The starting design was a 74-residue minibinder that laid three helices and a short C-terminal strand against its target, a 4-vinyl reductase (4VR) domain-containing protein from Chloroflexota.

Target sequence, possibly one domain of the protein: MDAARVIEVIRQESVLIDRAGLVSLYGAVLRLAGLGVGGVLYQAGRQAGMQGARLLQERLGLQGEDLVEAARIAFEAAQWGEARWQREDATIRVEVTHSVLAEGLRPQRKPVCHPLAGYIAGFLEVALGRPVRVREIACAAVEGETCQFVTEAEG

Starting design: SKEEVEELKKLLEKYSKQLNITKEQIKKHVNAFAKYASSDGEDLPDDTDLYDGVTVSDIIQFLAKIFFFVFPFR

Predicted starting complex, target first:
């Protein structure tokens, strides 16, 4: 796997936005959405993640476990925060410290990184060829210093 | 609220060129999203018409543009 090729494809197809702009935009989305529409935000992220995975398949010919590794490379290179991926058997955990969104939006009562959880799920669904659900089990916008996302077994 | 709708529209307009979206798309999709939010949104089919022909599926796709490989500054 050539990590530089993965990063270059992502960079060519990405939209760059200032950190304060991203926080303001998503904050406005959350205020309008209220607590009851986190599912739509998750699904939007999931669709975006599926598109990202398909892009890498098409541009780089990646499939299966190579595409899972490409997700790790892309997320750890991204400037969302300091991301770290860990895989234990069938579970993938993504830990993000200094999350741009979490630090910009705190304090919150409940986890708010719905589209990032969705993005991870959608990307992995394409890579693994089966549905994947991701839950944010810790959010730095609520408390603590890290956001943590875990894959859940298909139900 | 009306104020929250206008705030989101203004922010999306500010970044509309970067996000490759038009003012008309912003108007329709933000209004549809606001209706979805005010209806509690739970269990609505993806083809539910929320506003002026914009469906639940359409607002998901519109929001996906915001999250498709959007990265903060390097």
């Amino acid at each position: 796997m050539d990590a530089a090729r993965v990063i270059e494809v992502i960079r060519q197809e990405s939209v760059l936005i200032d950190r304060a702009g991203l926080v303001s935009l998503y904050g406005a989305v959350l205020r309008l959405a209220g607590l009851g529409v986190g599912g739509v935000l998750y699904q939007a992220g999931r669709q975006a993640g599926m598109q990202g995975a398909r892009l890498l398949q098409e541009r780089l010919g990646l499939q299966g476990e190579d595409l899972v590794e490409a997700a790790r490379i892309a997320f750890e290179a991204a400037q969302w925060g300091e991301a770290r991926w860990q895989r234990e058997d069938a579970t993938i955990r993504v830990e993000v410290t200094h999350s741009v969104l979490a630090e910009g939006l705190r304090p919150q009562r409940k986890p708010v990184c719905h589209p990032l959880a969705g993005y991870i799920a959608g990307f992995l669904e394409v890579a693994l060829g089966r549905p994947v659900r991701v839950r944010e089990i810790a959010c730095a916008a609520v408390e603590g210093e890290t956001c943590q996302f875990v894959t859940e077994a298909e139900g | 609220s009306k104020e929250e709708v206008e705030e989101l529209k203004k922010l999306l307009e500010k970044y509309s060129k970067q996000l490759n979206i038009t003012k008309e798309q912003i108007k329709k999709h933000v209004n549809a999203f606001a209706k979805y939010a005010s209806s509690d949104g739970e269990d609505l089919p993806d083809d539910t018409d929320l506003y002026d022909g914009v469906t639940v599926s359409d607002i998901i796709q519109f929001l996906a543009k915001i999250f498709f490989f959007v990265f903060p500054f390097r």

The binder's first helix ran along the target's Leu25, Ala28, Val29 and Leu32, and its second covered the surface from Val29 to Val40. The third reached the target's Gln43, Ala44 and Gln47. The binder's tail, from Phe69 to Phe73, formed backbone hydrogen bonds with the target strand containing Val15 and Ile17. Every structure here, like every gain, loss or lack of change, was estimated by computation rather than measured.

The first variant combined L12F, Q61N and R74N. Binder Leu12 had rested on target Leu25, while Gln61 and Arg74 had grazed target Gln47 and Gln79, respectively. Predicted binding was stronger, and this variant became the incumbent, the design on which further substitutions were made. Phe12 kept the Leu25 contact, Asn61 hydrogen-bonded to Gln47, and Asn74 brushed target Arg19. Binder Ile66 also settled against Leu25. Fuller burial of that leucine or the new hydrogen bond may have contributed, but no substitution was tested alone.

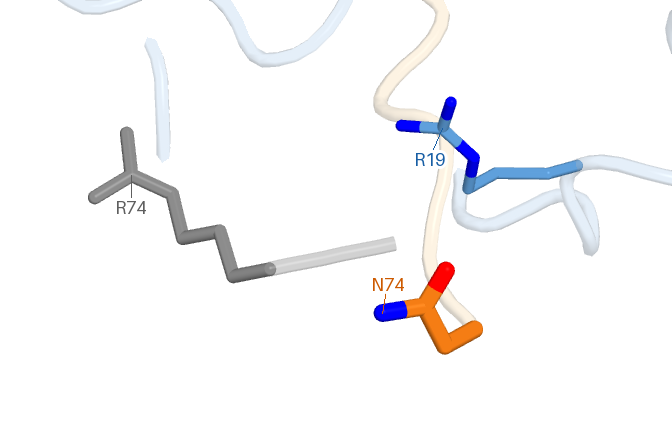
R74N near target Arg19, with the old binder laid onto the new pose, the old side chain gray, the new one orange and the target blue. Only one of the repeated predictions is pictured each time, with dashes for its possible hydrogen bonds; the text follows the consensus of the predictions, so the two can differ.

F33I, A37V and F69N came next. Binder Phe33 had covered target Val29, Leu32 and Ala33, Ala37 had met target Ala33, and Phe69 had lain against target Glu13, Ser14, Gly52 and Leu55. The result was a large predicted loss. Ile33 reached only Leu32, Val37 stayed on Ala33, and Asn69 kept just a backbone bond to target Val15. Thinning two patches at once may have been costly, though the effect could not be assigned to one position.

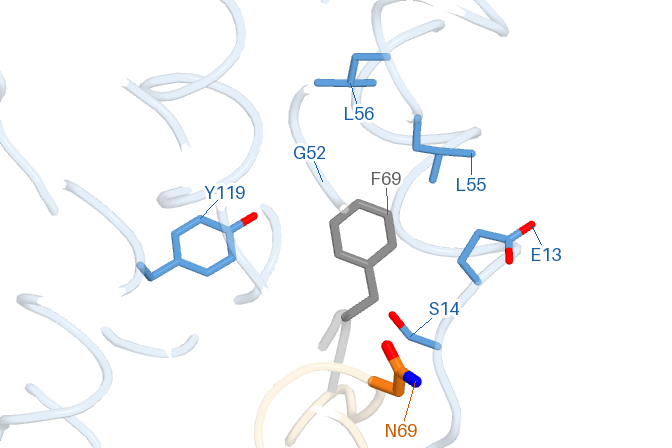
F69N beside target Glu13, Ser14, Gly52 and Leu55.

Another variant carried A37I, F67M, F68V and F73G. Binder Ala37 had touched target Ala33. Of the three rings, Phe67 had met target Tyr26, Trp80 and Pro115, Phe68 target Ala48, Gln51 and Gly52, and Phe73 target Leu16 through Asp18. Predicted binding was much weaker. Ile37 added target Leu32, but Met67 left Tyr26 and Trp80 for the helix around target Ala44, Val68 retained only Ala48, and Gly73 kept only backbone pairing. The combined loss of aromatic surface was a plausible cause.

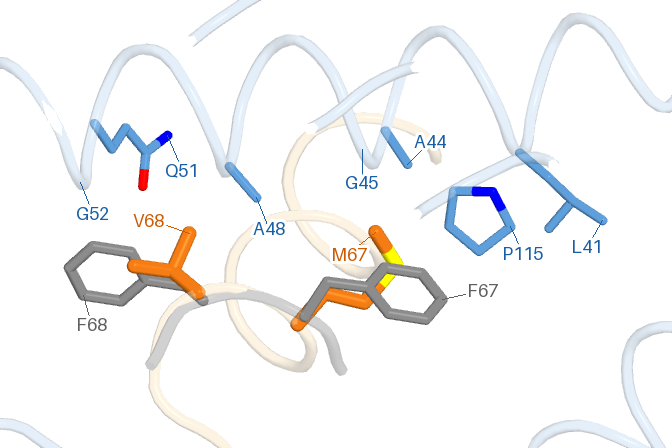
F67M and F68V among target Ala44, Ala48, Gln51 and Pro115.

I60K replaced a third-helix isoleucine that had leaned on target Gln43. Predicted binding was essentially unchanged, and the incumbent stayed. Lys60 contacted target Val40 as well as Gln43, suggesting that the hydrocarbon stem of lysine could stand in for isoleucine here.

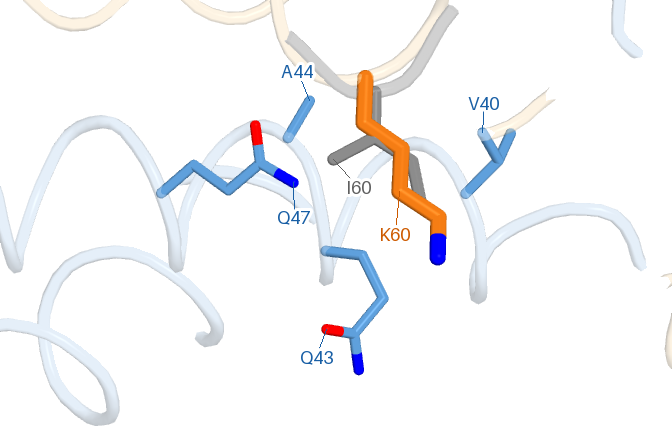
I60K with target Val40, Gln43, Ala44 and Gln47.

Farther along that helix, I66R changed a residue that had rested against target Leu25. This substitution was expected to hurt greatly. The binder could no longer be placed reliably on the target, so its new contacts were unknown. A long, charged side chain probably could not be accommodated on this nonpolar patch, where it would have to shed water without an obvious partner.

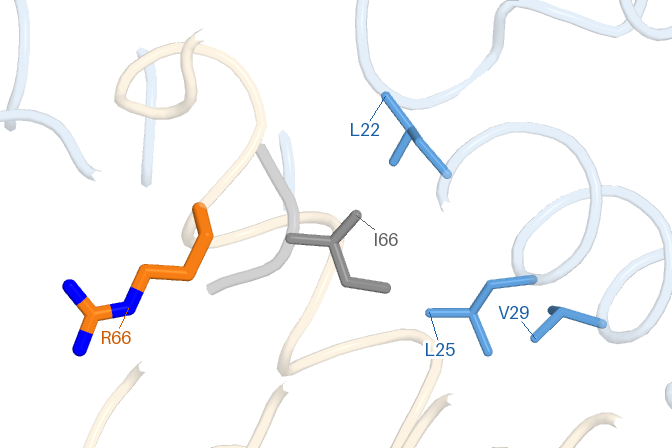
I66R with target Leu22, Leu25 and Val29.

Y15L, I60L, F68H and P72Y were introduced together. Binder Tyr15 had contacted target Ile17 and Gly21 and hydrogen-bonded to Asp18. Ile60 and Phe68 had lain along the target helix spanning Gln43 to Gly52, and Pro72 had nestled among target Leu22, Gln79, Trp80 and Val100. A large predicted loss followed, with no dependable model of the complex. Crowding by Tyr72 or removal of the Tyr15 hydroxyl were possible causes, but neither was isolated.

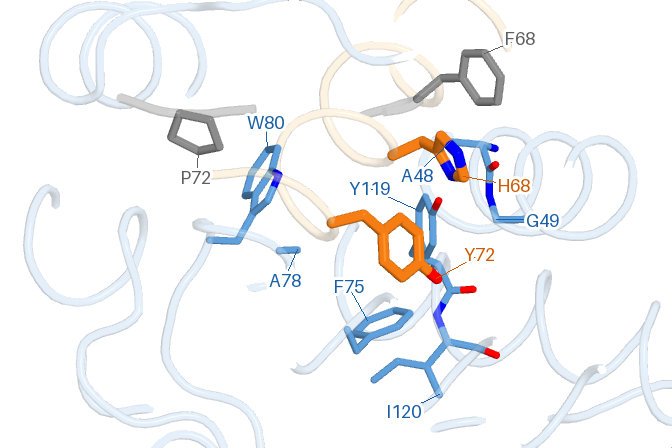
P72Y and F68H, with the variant laid onto the earlier pose, near target Ala48, Ala78, Trp80 and Tyr119.

The next set was Q18E, F33E and L63K. Binder Gln18 had skimmed target Val15 through Ile17, Phe33 had covered target Val29, Leu32 and Ala33, and Leu63 had just reached target Val40, Leu41 and Ala44. Predicted binding was far weaker, and the binder's placement was uncertain. Each substitution put a charge near nonpolar target residues, which likely made those surfaces harder to bury.

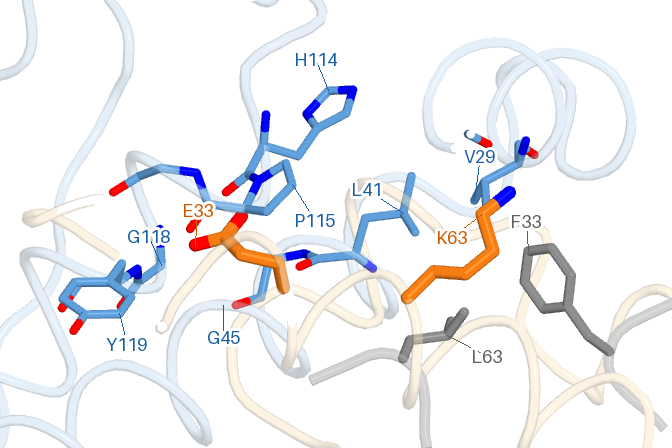
F33E and L63K, with the variant laid onto the earlier pose, near target Leu25, Val29, Leu41 and Pro115.

F71R altered the binder's strand, where Phe71 had touched target Ser14, Leu16 and Gln79 while its backbone paired with Val15 and Ile17. It brought a predicted gain and was carried forward in a new incumbent. Arg71 preserved the pairing and the Ser14 and Leu16 contacts, and it reached target Arg11 and Ala78. Its long stem and polar tip may have suited this partly polar site. Charge complementarity did not explain the gain, since Arg11 was also positive.

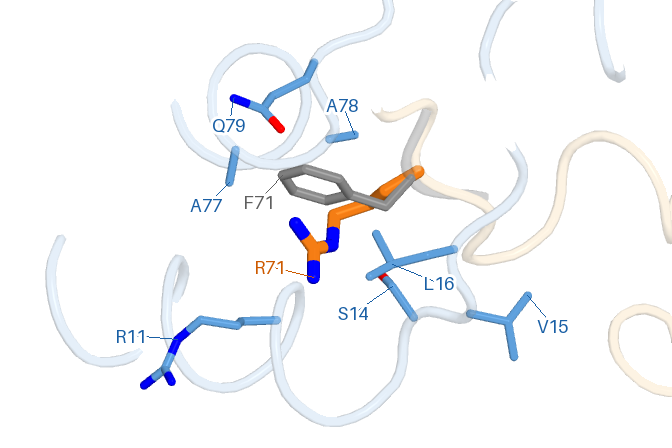
F71R among target Arg11, Ser14, Leu16 and Ala78.

V70Y changed the neighboring valine, which had fitted among target Val15, Ile17, Leu22 and Trp80. Predicted binding was weaker. Tyr70 kept all of these but Leu22, while binder Gln18 and Leu19 lost target Ile17 and binder Pro72 lost Trp80. The larger ring seemed to push its neighbors out of a space that valine had filled well.

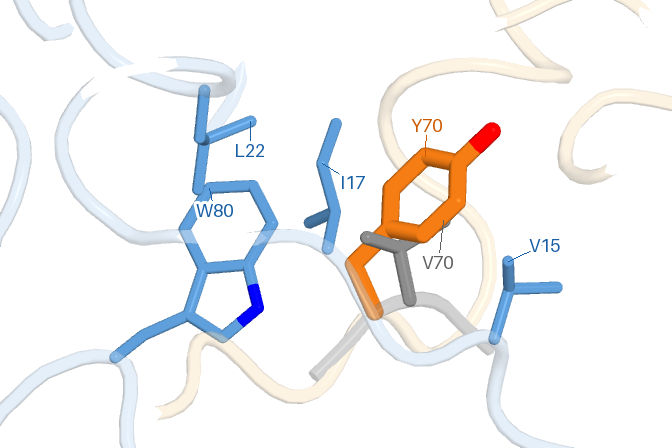
V70Y with target Val15, Ile17, Leu22 and Trp80.

F69R exchanged the loop residue whose ring had contacted target Ile10, Glu13, Ser14, Gly52 and Leu55. The outcome was a predicted loss. Arg69 retained only the backbone bond to target Val15, and binder Arg71 now lay close to the like charge of target Arg11. Adding another positive charge to this region, while giving up the ring's contacts, may have been responsible.

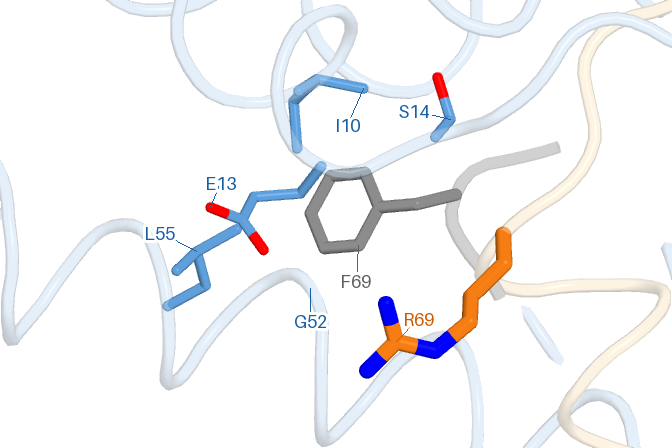
F69R beside target Ile10, Glu13, Ser14, Gly52 and Leu55.

L63I, A64S, F67Y and F73Y formed the next variant. Binder Leu63 had sat loosely near target Val29, Val40, Leu41 and Ala44, and Ala64 had rested on Ala44. Phe67 had met target Tyr26, Trp80 and Pro115, and Phe73 target Leu16 through Asp18. Together the substitutions were expected to hurt. Ile63 engaged Leu41 and Ala44 more closely and the other three kept their partners, so the contacts offered little explanation. Burying a new hydroxyl, perhaps that of Tyr67, was one possibility.

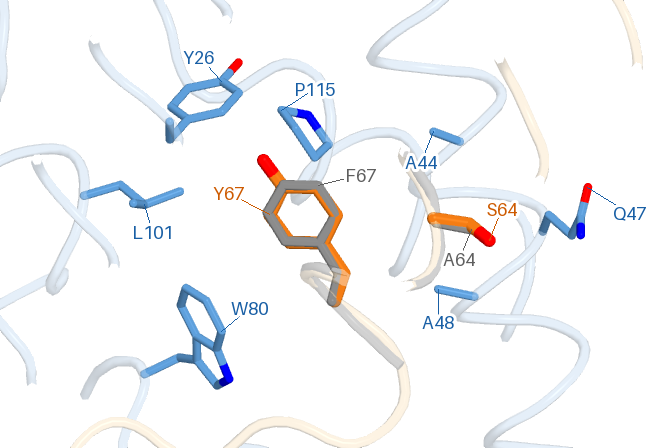
F67Y and A64S with target Tyr26, Ala44, Trp80 and Pro115.

E7W, A37I and I60V changed one position in each binder helix. Glu7 had formed a salt bridge with target Arg31, while Ala37 and Ile60 had touched target Ala33 and Gln43, respectively. Predicted binding hardly moved, and the incumbent was kept. Trp7 merely grazed target Ala28, Ile37 added target Val37, and Val60 remained on Gln43. Either the salt bridge contributed little or the added contact offset its removal.

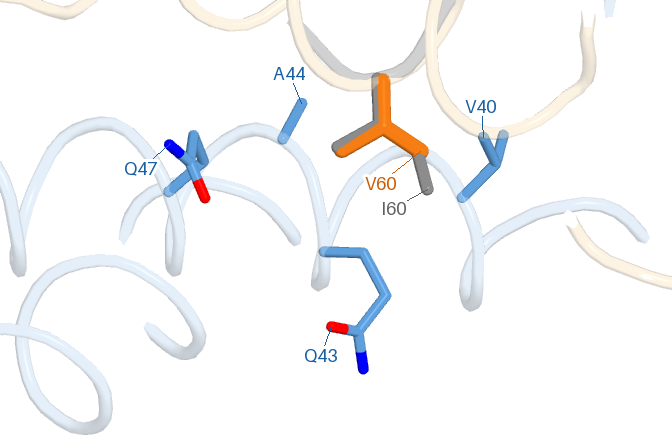
I60V with target Val40, Gln43, Ala44 and Gln47.

L19G replaced a first-helix leucine that had lain against target Ile17. The predicted loss was large. Gly19 made no lasting contact, and other interactions disappeared too: binder Tyr15 lost its hydrogen bond to target Asp18, binder Gln18 left Ile17, and binder Ile66 left target Leu25. Because glycine lacks a side chain and favors flexibility, it probably loosened the structure that positioned these residues.

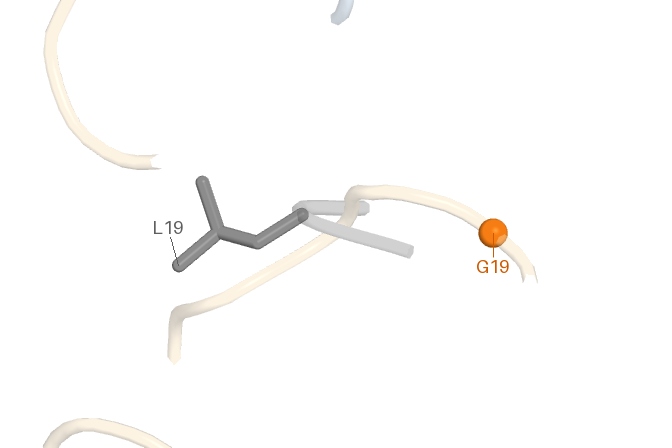
L19G, with the old binder laid onto the new pose and no target residue near enough to draw.

E4Q, P72I and F73V followed. Binder Glu4 had only brushed target Arg31 and Leu32, Pro72 had occupied the site formed by target Leu22, Gln79, Trp80 and Val100, and Phe73 had covered target Leu16 through Asp18. The predicted effect was about neutral, so none was adopted. Gln4 remained peripheral, Ile72 filled the same site and added a backbone bond to target Ala78, and Val73 covered less but stayed paired. Position 72 apparently accepted another aliphatic residue, and the backbone may have mattered more than the ring at 73.

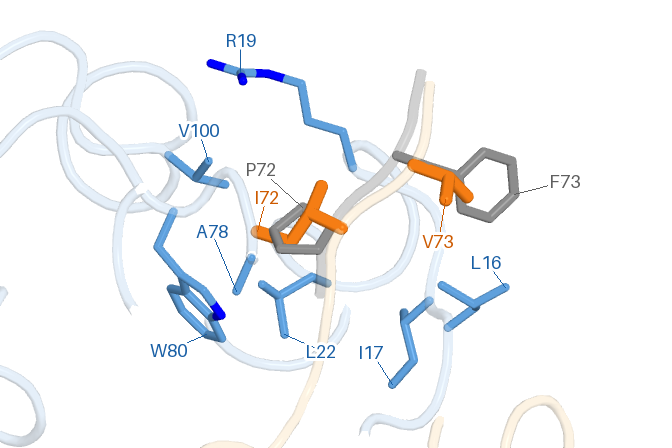
P72I and F73V among target Ile17, Arg19, Leu22, Trp80 and Val100.

A further variant joined F12V, V30S and R71E. Binder Phe12 had rested on target Leu25, Val30 had skimmed target Leu32, and Arg71 had contacted target Arg11, Ser14, Leu16 and Ala78. Predicted binding was much weaker. Glu71 formed a salt bridge with Arg11 but gave up Ser14 and Ala78, Val12 scarcely reached Leu25, and Ser30 had no steady partner. Binder Leu8, Gln18 and Leu19 also lost contacts, so poorer seating of the first helix may have outweighed the new charge pair.

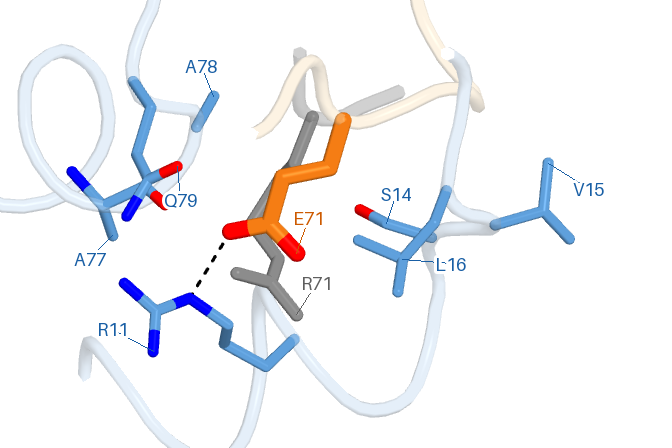
R71E among target Arg11, Ser14, Leu16 and Ala78.

F12L, L63F, R71Y and F73I were then combined. Binder Phe12 had met target Leu25, Leu63 had hovered near target Val29 and Ala44, and Arg71 and Phe73 had both contacted target Leu16 and its surroundings. This set was expected to hurt severely. Leu12 still touched Leu25, Phe63 remained loose, Tyr71 hydrogen-bonded to target Arg11 and Gln79, and the Ile73 side chain kept only Leu16. Binder Gln18 and Leu19 lost target Ile17, and Ile66 lost Leu25, suggesting that new polar bonds could not compensate for disturbed helix contacts.

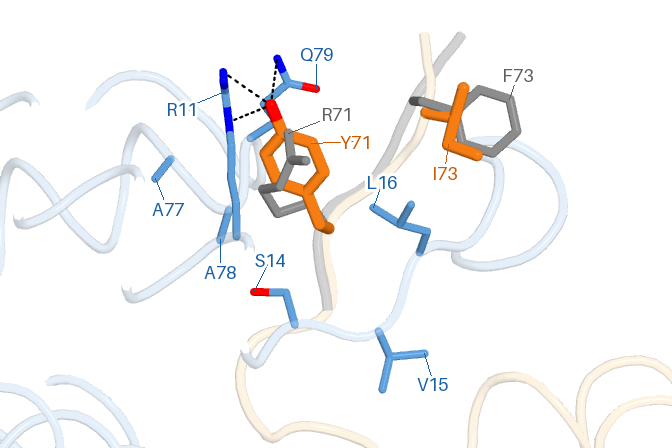
R71Y and F73I with target Arg11, Leu16, Ala78 and Gln79.

The next combination was Y36V, F68I, F69N and F73V. Binder Tyr36 had covered target Val37 and Val40, and Phe68 target Ala48 and Gln51. Phe69 had sat between target Ile10 and Leu55, and Phe73 along the target strand. Predicted binding stayed about level, leaving the incumbent in place. Ile68 kept its partners, Val36 only grazed Val40, and Asn69 and Val73 shed side-chain contacts while preserving backbone pairing. The contacts did not explain why F69N was tolerated in this combination, but the ring at 69 was evidently not always required.

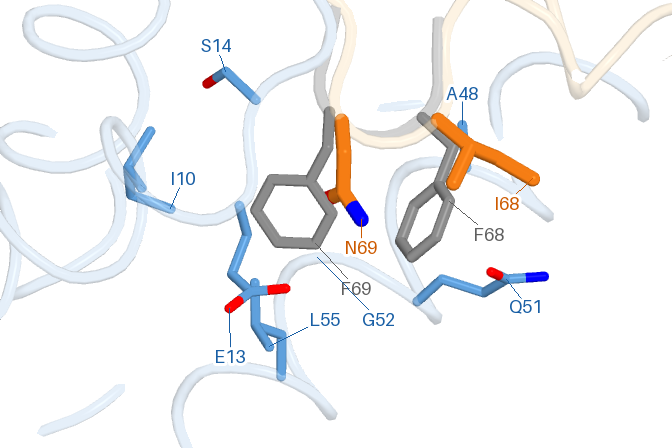
F69N and F68I near target Ile10, Ala48, Gln51 and Leu55.

F33I, A34I, A64S and F68E were tried together. Binder Phe33 had covered target Val29, Leu32 and Ala33, while Ala34 had touched target Leu32, Ala64 target Ala44, and Phe68 target Ala48 and Gln51. A predicted gain made this variant the incumbent. Ser64 added a hydrogen bond to target Gln47, Ile34 and Glu68 kept their predecessors' partners, and Ile33 made only glancing contact. Binder Ile59 and Ile60 both gained target Val40. The hydrogen bond and resettled helices may have helped jointly, although F33I and A64S had each appeared in an earlier predicted loss.

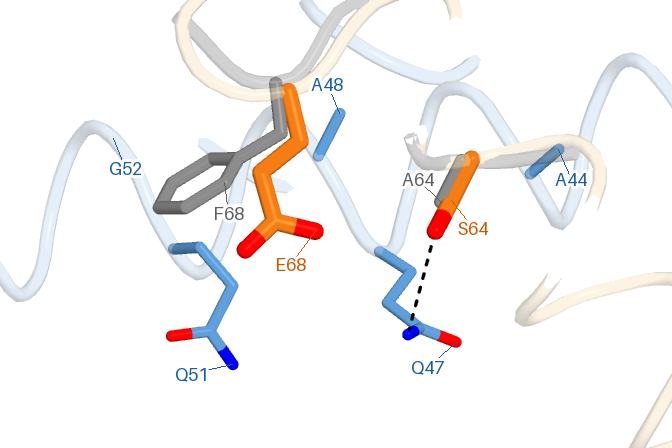
A64S and F68E along target Ala44, Gln47, Ala48 and Gln51.

E4Q, Y15M and P72E were made on that background. Binder Glu4 had lain at the edge of target Arg31 and Leu32, Tyr15 had hydrogen-bonded to target Asp18, and Pro72 had sat among target Arg19, Leu22, Gln79, Trp80 and Val100. Predicted binding was far weaker. Gln4 changed little, Met15 gained target Leu22 and Leu25 but lacked the hydrogen bond, and Glu72 largely withdrew from the proline's site. A carboxylate probably suited that mostly nonpolar site poorly, though Y15M may have shared the cost.

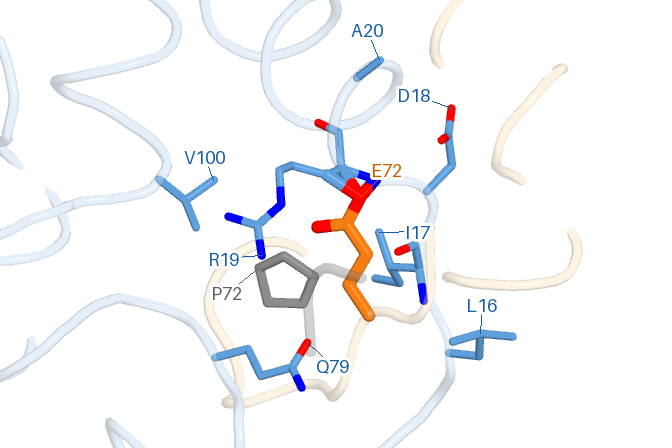
P72E near target Leu16, Ile17, Arg19, Gln79 and Val100.

The best design overall therefore carried L12F, F33I, A34I, Q61N, A64S, F68E, F71R and R74N. Its interface was modelled with confidence, and its predicted binding was far stronger than that of the starting design.

Final design: SKEEVEELKKLFEKYSKQLNITKEQIKKHVNAIIKYASSDGEDLPDDTDLYDGVTVSDIINFLSKIFEFVRPFN

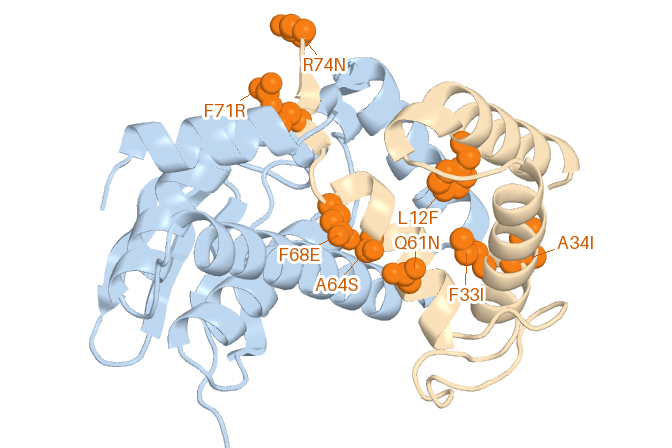
The final complex, with the target pale blue, the binder pale orange and the side chains that differ from the start as orange spheres.

The predictions favored a binder whose tail paired, backbone to backbone, with target Val15, Ile17 and Arg19. Along that tail, they preferred compact valine to tyrosine at 70, arginine to phenylalanine at 71, and proline or isoleucine at 72, facing target Leu22, Trp80 and Val100. In the helices, they favored nonpolar Leu19 against target Ile17 and Ile66 against target Leu25. Binder Phe12, Tyr15 and Phe67 also appeared worth keeping, as did small polar residues at 61 and 64 that could bond to target Gln47, although this evidence came only from combined substitutions.

Binder positions 60, 68 and 73 accepted more variety. The clearest things to avoid were glycine at 19, arginine at 66 or 69, and tyrosine at 70, with less direct evidence against charges at 33, 63 and 72. Overall, the predictions favored keeping the strand paired and the target's nonpolar surface covered, with new polar bonds added only where they left that arrangement intact.